# Shaping an antibody interface with a CIAO1-like protein

The target is the putative cytosolic iron-sulfur protein assembly protein CIAO1-like protein of *Smittium culicis*.

Target sequence: MCKLTEIQVLTGHEGQVWKVRWNPAGDRLLSCSGDKSIRLWAPLNPSILKQIHSPPSRKDSGWTCLFNLDNAHKRAVRHVCFEPTSGQVFASASFDGTCAIWDQNYSKGS

Starting antibody Fv: VH: QVQLQESGPGLVAPSQSLSITCTVSGFSLTEYNVNWVRQPPGKGLEWLGMILYDGFAGYNSALKSRLSISKDNSKSQVFLKMNSLHTDDTARYYCARSEYLAMDYWGQGTTLTVSS VL: DIVLTQSPASLSASVGETVTITCRASGNIEKYLAWYQQKQGKSPQLLVYYASSLEDGVPSRFSGSGSGTQYSLKINSLQPDDFGSYYCQHELSLPLTFGGGTKLEIK

Structure prediction before any mutation:
Amino acid sequence: MCKLTEIQVLTGHEGQVWKVRWNPAGDRLLSCSGDKSIRLWAPLNPSILKQIHSPPSRKDSGWTCLFNLDNAHKRAVRHVCFEPTSGQVFASASFDGTCAIWDQNYSKGS
Amino acid sequence: QVQLQESGPGLVAPSQSLSITCTVSGFSLTEYNVNWVRQPPGKGLEWLGMILYDGFAGYNSALKSRLSISKDNSKSQVFLKMNSLHTDDTARYYCARSEYLAMDYWGQGTTLTVSS
Amino acid sequence: DIVLTQSPASLSASVGETVTITCRASGNIEKYLAWYQQKQGKSPQLLVYYASSLEDGVPSRFSGSGSGTQYSLKINSLQPDDFGSYYCQHELSLPLTFGGGTKLEIK
């Protein structure tokens, strides 16, 4: 029998969380929710991926929300996925009848 | 000895662009995050953005259309670019290190004046 | 975005007094709060992280406390070197935000 240990709860969504997806490299997590938002989560220190079994500490808080696309869609966001090669681009799908493509670059031209 | 030092143009005309360089020593940009914070004269601190150890950049929500943060790990330099300057962008600009999100080491700051 | 409201905006006190500065968050920040001191003409310096952990080299007369949306910085036995501005900053998620600051002046 394997042992499962909860290492962290990612809070912040204000509705049902419908989907989570790892990026290809495994160092980013997307979530989407009935609150019409998409959140990106990541570790803020390279040692967190090595210390996945370490208890949380005051400076080792683990995974953190890097951005929140609130109102990414007009209705619940039901699915997200990363582009499977680089993970630089991701797509979302919503009950508003649309799909959206998002680029993680936040340059002025995006 | 951890040190950060900002260098920038000092005076820039409105509608032009700002480039400030933060040169760091005593730590690796592949292990720590670097933040940009500004302070207008006589006013409080405003977080502008940060670049993570792995190169991801995050920005102040109100300013993100005008901001770009990048770095060169081999030169130990972090760069702040801001477009479409206004006179109310006049401030002292700091870079600051964080292991996570609290900023334990700060540069001395460099003053930017946006004036015709 | 998390909004941090500091109070008071300014405070006058004498050497030897004890003062408390507060920071209220617009949502639960789970003790992810830092405090900074900025002396006149100087860069900010980290005093406290994770609500109550003192940064190395900070005198023990400084203490932080709080949880949820309410946080405090207490300074016991004020020294002449303690006068300046104090800022809170949340550490919960990006974007980061600072409180508006509290100016601590000599009476």
């Amino acid at each position: 029998m394997c042992k499962l240990t909860e290492i962290q709860v990612l809070t912040g969504h204000e509705g049902q969380v419908w989907k989570v997806r790892w990026n290809p490299a495994g160092d980013r997590l997307l979530s989407c929710s009935g609150d019409k938002s998409i959140r990106l989560w990541a570790p803020l220190n390279p040692s967190i991926l090595k210390q996945i079994h370490s208890p949380p500490s005051r400076k080792d808080s683990g995974w953190t929300c890097l951005f929140n696309l609130d109102n990414a869609h007009k209705r619940a966001v039901r699915h997200v996925c990363f582009e499977p090669t680089s993970g630089q681009v991701f797509a979302s799908a919503s009950f508003d009848g649309t799909c959206a493509i998002w680029d993680q670059n936040y340059s002025k031209g995006s | 000895q951890v040190q950060l030092q900002e260098s920038g143009p000092g005076l820039v005309a409105p509608s032009q662009s700002l480039s400030i360089t933060c040169t760091v020593s005593g730590f690796s940009l592949t292990e720590y995050n670097v933040n940009w914070v500004r302070q207008p004269p006589g006013k409080g601190l405003e977080w502008l953005g940060m670049i993570l150890y792995d190169g991801f950049a995050g920005y102040n929500s109100a300013l993100k259309s005008r901001l770009s943060i990048s770095k060169d790990n081999s030169k130990s330099q972090v760069f702040l670019k801001m477009n479409s300057l206004h006179t109310d962008d006049t401030a002292r600009y700091y870079c600051a290190r964080s292991e996570y999100l609290a900023m334990d080491y700060w540069g001395q700051g460099t003053t930017l004046t946006v004036s015709s | 975005d998390i909004v941090l409201t500091q109070s008071p905006a300014s405070l006058s006190a004498s050497v030897g007094e004890t003062v408390t500065i507060t920071c209220r968050a617009s949502g639960n920040i789970e003790k992810y709060l830092a405090w900074y001191q900025q002396k006149q003409g100087k860069s900010p310096q980290l005093l406290v992280y994770y609500a109550s952990s003192l940064e190395d080299g900070v005198p023990s007369r400084f203490s932080g406390s709080g949880s949820g949306t309410q946080y405090s910085l207490k300074i016991n036995s004020l020294q002449p070197d303690d006068f300046g501005s104090y800022y809170c900053q949340h550490e919960l998620s990006l974007p980061l935000t600072f409180g508006g600051g509290t100016k601590l002046e000599i009476k």

All structures and binding changes described here are computational predictions rather than experimental observations.

## The CDR-H2 and CDR-H3 loops

The first variant swaps F to Y at HC position 56 (HC and LC mark the binder's heavy and light chains, and each chain is numbered sequentially). Following this swap, the complex is predicted to be more stable. HC F56 rests against target L40, L66, F67 and Y106, whereas the tyrosine keeps L66 and Y106 and trades the others for N105. Its hydroxyl may suit the polar rim of this hydrophobic patch, although no hydrogen bond appears. This variant becomes the working design.

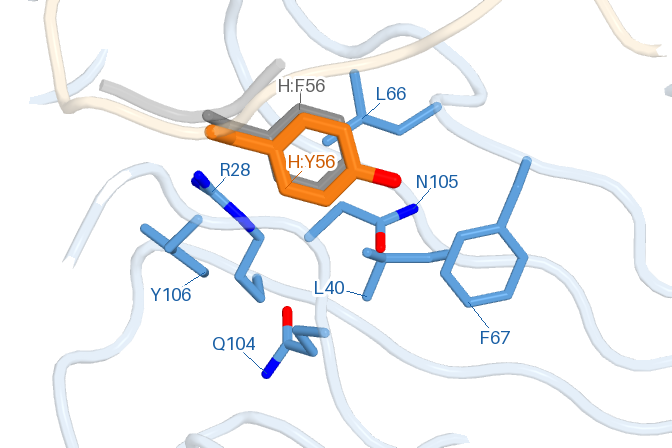
F to Y at HC position 56, with the old side chain gray, the new one orange and target residues, including L66, N105 and Y106, blue. Dashes in these pictures mark polar contacts in a single prediction; the text follows the consensus of the predictions, so the two can differ.

Relative to the working design, Y to H at HC position 53, E to S at HC position 99 and Y to L at HC position 100 make a far poorer predicted binder. The histidine keeps a hydrogen bond to the target's P43 backbone, but the serine gives up one to N45, and the leucine leaves N45, I48 and D60 for K59 and S61. Each swap loosens contact with target N45, a plausible shared cause. None is kept.

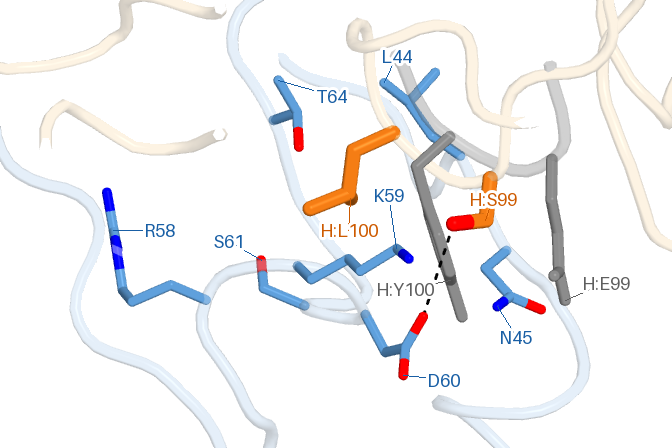
Y to L at HC position 100 and E to S at HC position 99, near target N45, K59, D60 and S61.

Together, A to P at HC position 57, Y to N at HC position 100 and L to K at LC position 92 are expected to raise affinity. The binder shifts, and the proline settles against target Y106. The asparagine lies against target L44 and D60 and hydrogen-bonds to D60 and S61, where the tyrosine offered only packing. The lysine bonds to target T11, whereas the leucine only grazed T64. Hydrogen-bond donors seem to suit these polar loops, though no single swap can be credited. All three enter the working design.

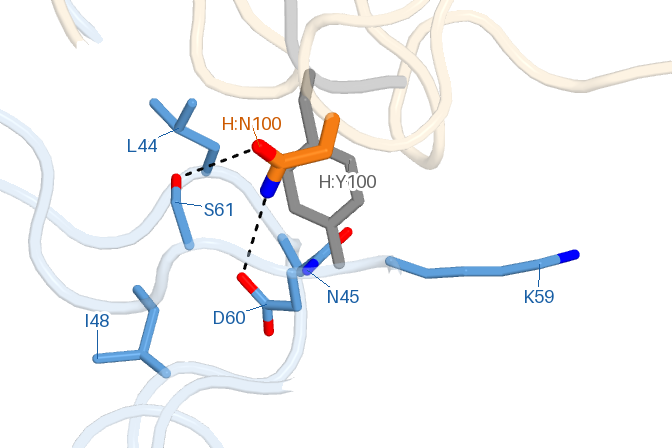
Y to N at HC position 100, with target L44, N45, D60 and S61.

## Around target L44 and L66

The variant with N to F at HC position 33 and Y to K at LC position 49 looks, as modelled, like a much worse binder. The phenylalanine touches target L44 but cannot reproduce the asparagine's hydrogen bond to its backbone. The lysine abandons the tyrosine's contact with target K59, perhaps because like charges repel. The working design stands.

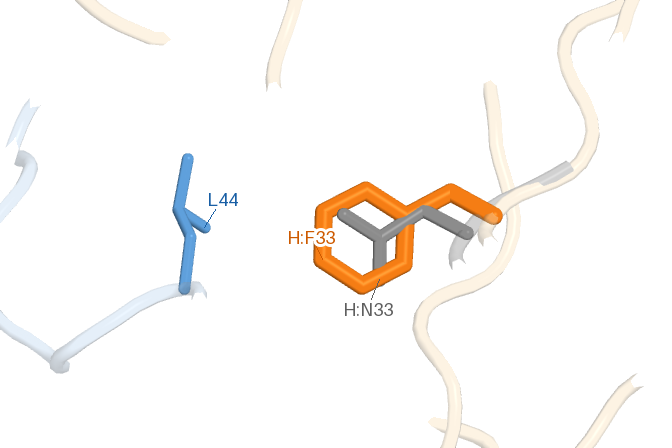
N to F at HC position 33, beside target L44.

Following Y to M at HC position 56 and L to V at HC position 101, the computed complex is far less stable. Methionine still covers target L40, L66 and Y106 and adds F67, while the shorter valine no longer reaches L44. The cost may come from uncovering L44, from replacing a rigid ring with a flexible chain, or from both. Both swaps are dropped.

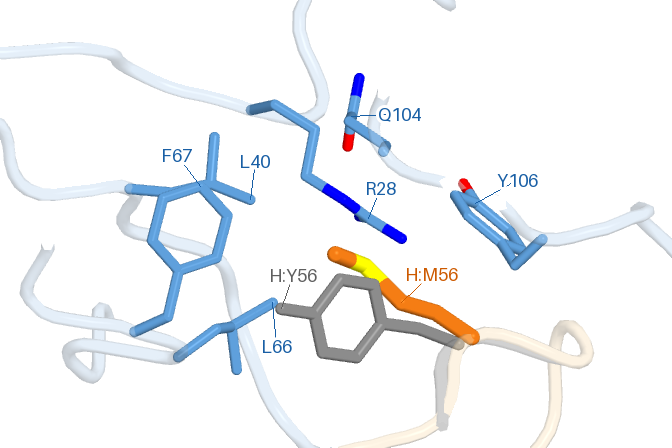
Y to M at HC position 56, among target L40, L66, F67 and Y106.

Relative to the working design, Y to I at LC position 32 and L to V at LC position 94 give a poorer predicted binder. The valine preserves the backbone hydrogen bond with target C65 and the contact with L66. The isoleucine, however, loses the tyrosine's bond to the target's S57 backbone and its packing against S61. This points toward LC position 32, but the pose also moves and rearranges HC contacts, so the attribution is uncertain. Neither swap is retained.

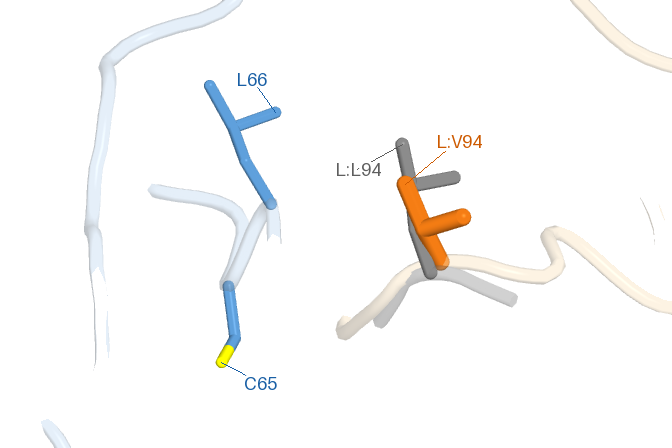
L to V at LC position 94, with target C65 and L66.

Swapping Y to R at HC position 56, S to M at LC position 53 and S to A at LC position 93 is expected to lower affinity sharply. The variant cannot be placed reliably on the target, so its contacts offer no explanation. The swaps do remove the ring that lay against target L40, L66 and Y106, and the LC S53 hydroxyl that bonded to target R58. They are set aside.

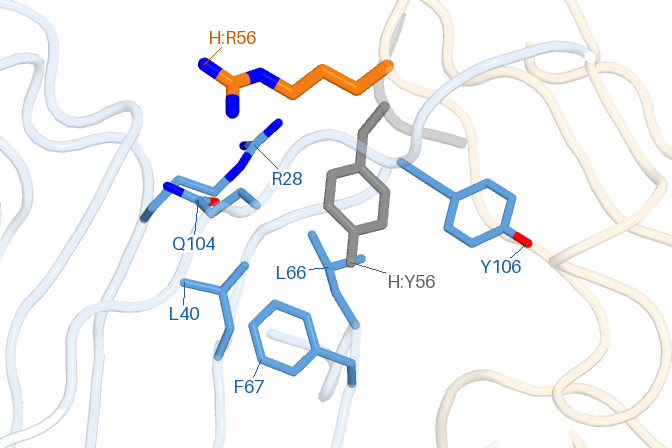
Y to R at HC position 56, with target R28, L40, L66 and Y106.

## The light-chain loops and their heavy-chain neighbours

The variant with E to S at LC position 91 alone looks like a worse binder in the prediction, and is not kept. Neither side chain does more than brush the target, glutamate at S61 and serine at T64. Yet HC N100 loses both its hydrogen bond and its packing with target D60, suggesting that LC E91 acts indirectly by helping to position CDR-H3.

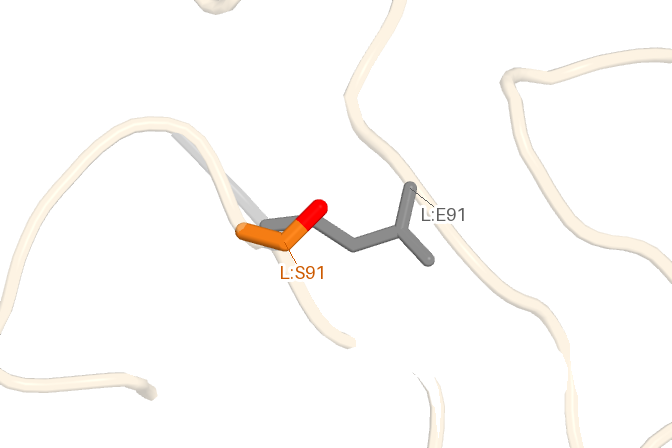
E to S at LC position 91, with no target residue near enough to be drawn.

Following Y to T at HC position 53 and S to Q at LC position 53, the modelled complex is less stable. The tyrosine spans target L44, N45 and P46, a stretch that the small threonine only skims. The glutamine, although polar, does not maintain the serine's hydrogen bond to target R58. Either loss could explain the decline, and the working design is unchanged.

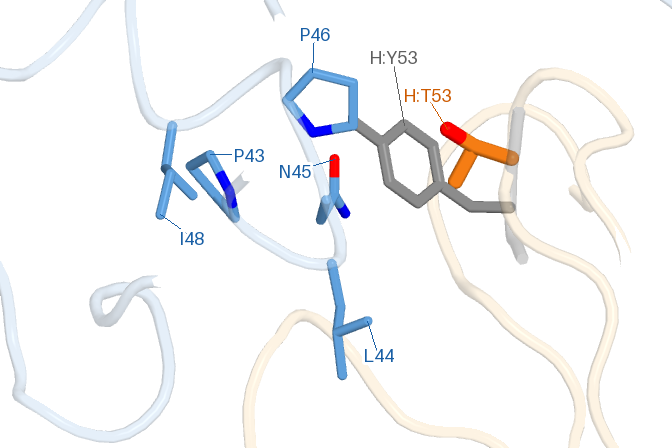
Y to T at HC position 53, alongside target L44, N45 and P46.

Relative to the working design, E to I at HC position 99, Y to G at LC position 50 and K to H at LC position 92 yield a poorer predicted binder. The isoleucine gains packing against target N45, but the glycine removes the ring that met R58, and the histidine forfeits the bond to T11. HC N100 also loses its bond to target D60. The losses apparently outweigh the gain, and the swaps are discarded.

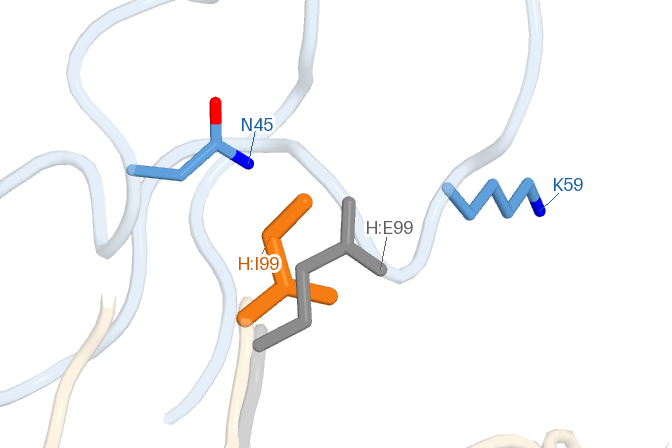
E to I at HC position 99, near target N45 and K59.

On its own, Y to R at HC position 56 is expected to lower affinity greatly. The arginine leaves target L40, L66 and Y106 and lies against R28, bringing positive charges together, while HC P57 loses its contact with target Y106. This swap is thus sufficient for a large penalty, probably through repulsion combined with lost hydrophobic packing. The tyrosine stays.

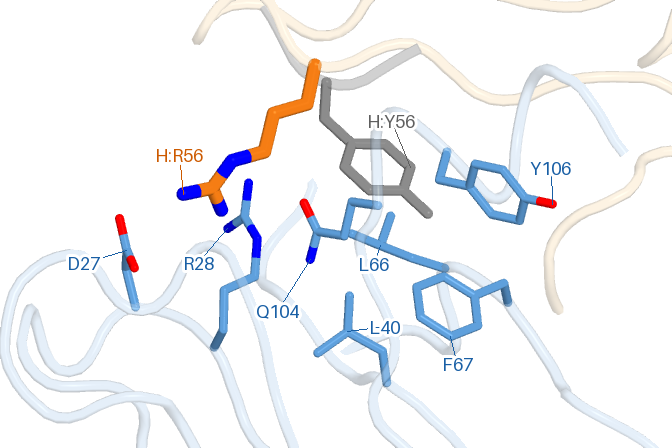
Y to R at HC position 56, with target D27, R28, L66 and Y106.

The variant combining N to L at HC position 33 with E to G at LC position 30 looks, by computation, like a worse binder. Leucine resembles asparagine in size but, like phenylalanine earlier, contacts target L44 without bonding to its backbone. The glycine removes a hydrogen bond to target T11, and the bond from HC N100 to target D60 also disappears. Lost polar pairing is the likely cost, and neither swap is adopted.

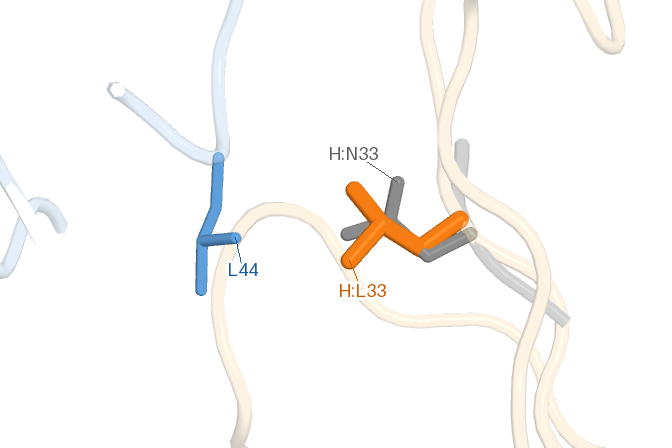
N to L at HC position 33, beside target L44.

## CDR-H2 and the surface around target R28

Following G to I at HC position 55 and Y to E at LC position 49, the complex is predicted to be far less stable. No dependable binding geometry emerges, so any explanation is conjecture. The glycine, near target Y106, may permit a loop conformation that a branched residue resists, and the glutamate removes a ring that rested on target K59. Both are left behind.

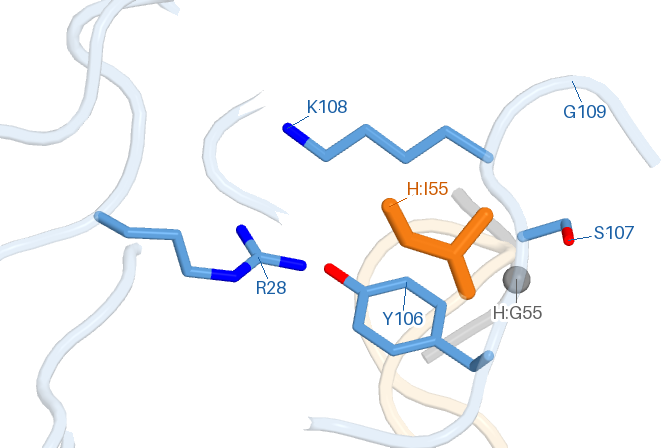
G to I at HC position 55, with the variant laid onto the earlier design's pose near target R28, Y106 and K108.

Relative to the working design, T to S at HC position 30, Y to F at HC position 53 and Y to W at HC position 56 make a poorer binder in the model. The serine stays marginal to target P46, and the phenylalanine still covers L44 through P46. The tryptophan keeps target L40 and L66 but exchanges Y106 for Q104, while HC L52 slips off target L44. Since hydrogen bonds are gained elsewhere, the contacts do not clearly explain the result. The swaps are not kept.

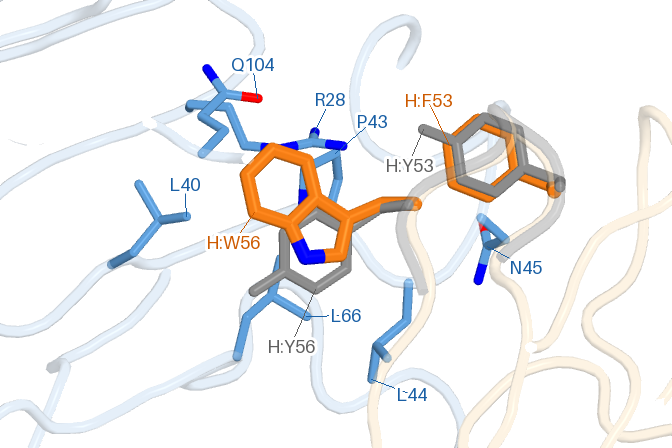
Y to W at HC position 56 and Y to F at HC position 53, with target L40, L44, L66 and Q104.

Swapping L to R at HC position 52 and Y to F at HC position 56 is expected to reduce affinity severely. The leucine bridged target L44 and L66. The arginine keeps L66 and bonds to the P43 backbone, but approaches target R28, and the pose shifts. Charge repulsion is again plausible, although the return to phenylalanine, already less favored than tyrosine, may contribute. The working design remains as it was.

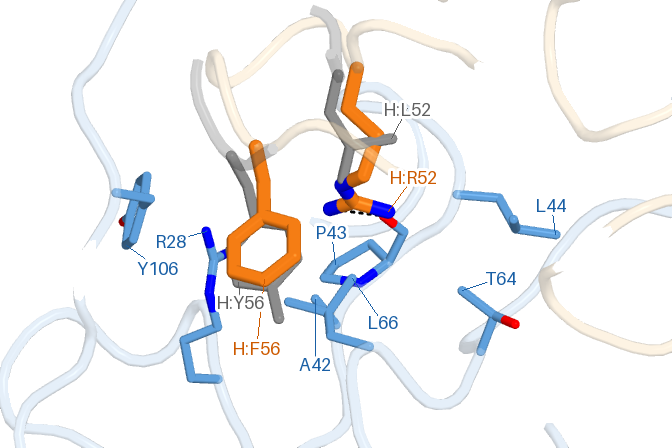
Y to F at HC position 56 and L to R at HC position 52, with target R28, P43, L66 and Y106.

## The target's R58 to S61 loop and its flanks

The variant with S to A at HC position 98 and A to S at HC position 102 looks like a better binder in the prediction. HC position 98 makes no lasting target contact before or after, but the new HC S102 hydroxyl bonds to target R58 and D60, which alanine's methyl group cannot do. HC N100 also gains a bond to target N45. The serine is the likelier contributor, though the alanine could influence loop shape. Both swaps join the working design.

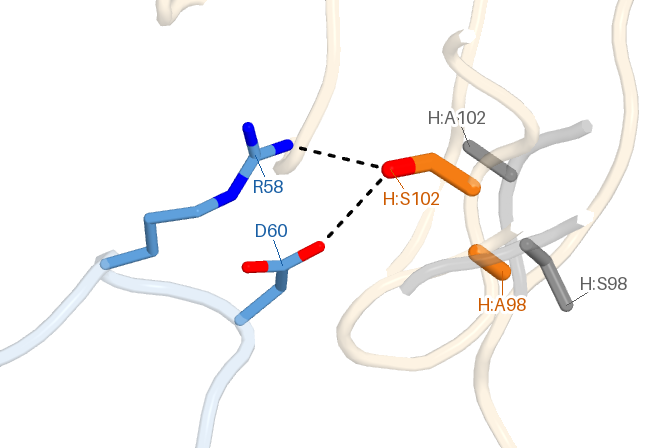
A to S at HC position 102 and S to A at HC position 98, with target R58 and D60.

Following Y to R at LC position 49, Y to S at LC position 50 and L to P at LC position 94, the modelled complex is much less stable. The tyrosines together covered target R58, K59 and D60, and neither replacement holds a contact. Proline has no amide hydrogen, which probably explains the loss of the backbone bond with target C65. CDR-H3 also loses bonds to target R58 and D60. None of the swaps is carried forward.

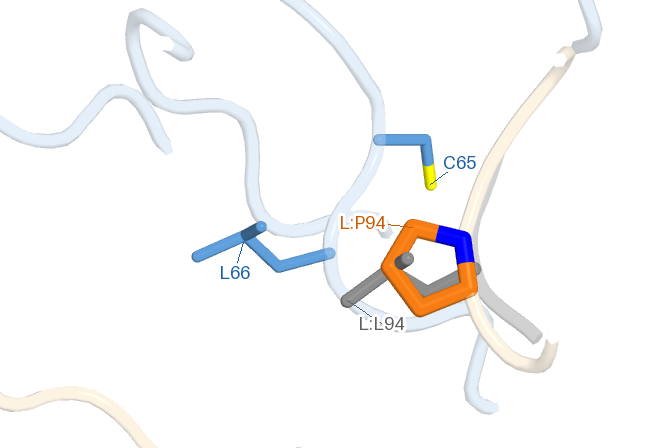
L to P at LC position 94, with target C65 and L66.

Relative to the working design, N to L at HC position 33, Y to H at HC position 53 and N to I at HC position 100 make a far poorer predicted binder. The leucine loses the bond to the target's L44 backbone, and the histidine retains only P46. The isoleucine touches target D60 but cannot replace the asparagine's bonds to N45 and D60, and HC S102 loses its bonds too. The polar contacts of CDR-H3 may therefore depend on one another. These swaps are dropped.

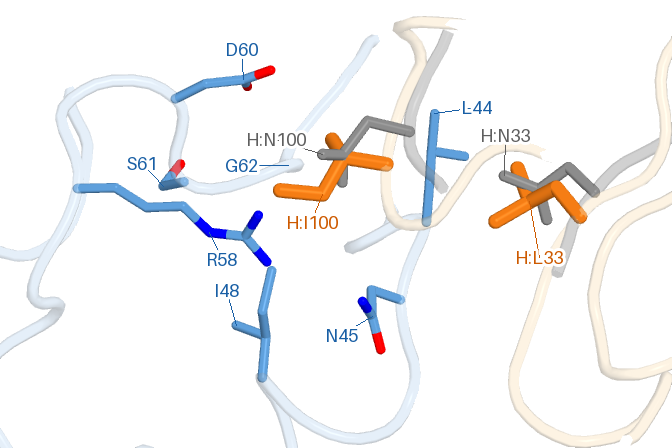
N to I at HC position 100 and N to L at HC position 33, with target L44, N45, D60 and S61.

## The interface as a whole

The best design carries F to Y at position 56, A to P at 57, S to A at 98, Y to N at 100 and A to S at 102 in the HC, together with L to K at LC position 92. It is predicted to bind far better than the starting antibody, and its interface is modelled with confidence.

Final sequence: VH: QVQLQESGPGLVAPSQSLSITCTVSGFSLTEYNVNWVRQPPGKGLEWLGMILYDGYPGYNSALKSRLSISKDNSKSQVFLKMNSLHTDDTARYYCARAENLSMDYWGQGTTLTVSS VL: DIVLTQSPASLSASVGETVTITCRASGNIEKYLAWYQQKQGKSPQLLVYYASSLEDGVPSRFSGSGSGTQYSLKINSLQPDDFGSYYCQHEKSLPLTFGGGTKLEIK

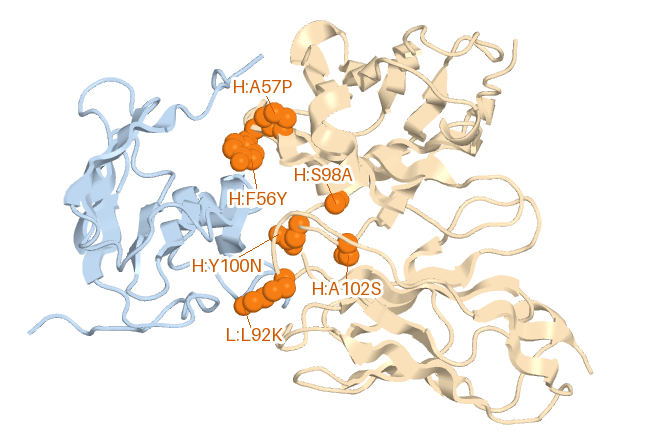
The whole final complex, with the target pale blue, the binder pale orange and side chains that differ from the start as orange spheres.

On the target's hydrophobic surfaces, the predictions favor aromatic and aliphatic partners. The clearest case is tyrosine at HC position 56, against target L66 and Y106, with HC P57 beside it. HC Y53 covers target L44 through P46, HC L101 meets target L44, and HC L52 and LC L94 meet target L66, with LC L94 also pairing with the C65 backbone.

On the target's loops, they favor hydrogen-bonding side chains: HC N33 for the L44 backbone, HC N100 for N45 and D60, HC S102 for R58 and D60, and LC E30 and LC K92 for T11. LC Y49 and LC Y50 lie over target R58 to D60. Acidic residues answer the target's arginines, HC D54 at R28 and both HC E99 and LC E55 at R58, while LC E91 appears to give indirect support.

The predictions disfavor arginine near target R28, hydrophobic replacements for HC N33 and HC N100, loss of the contacting tyrosines and proline at LC position 94. Only HC position 56 and LC position 91 are tested by single swaps, so the other preferences remain inferences from combined swaps and modelled contacts.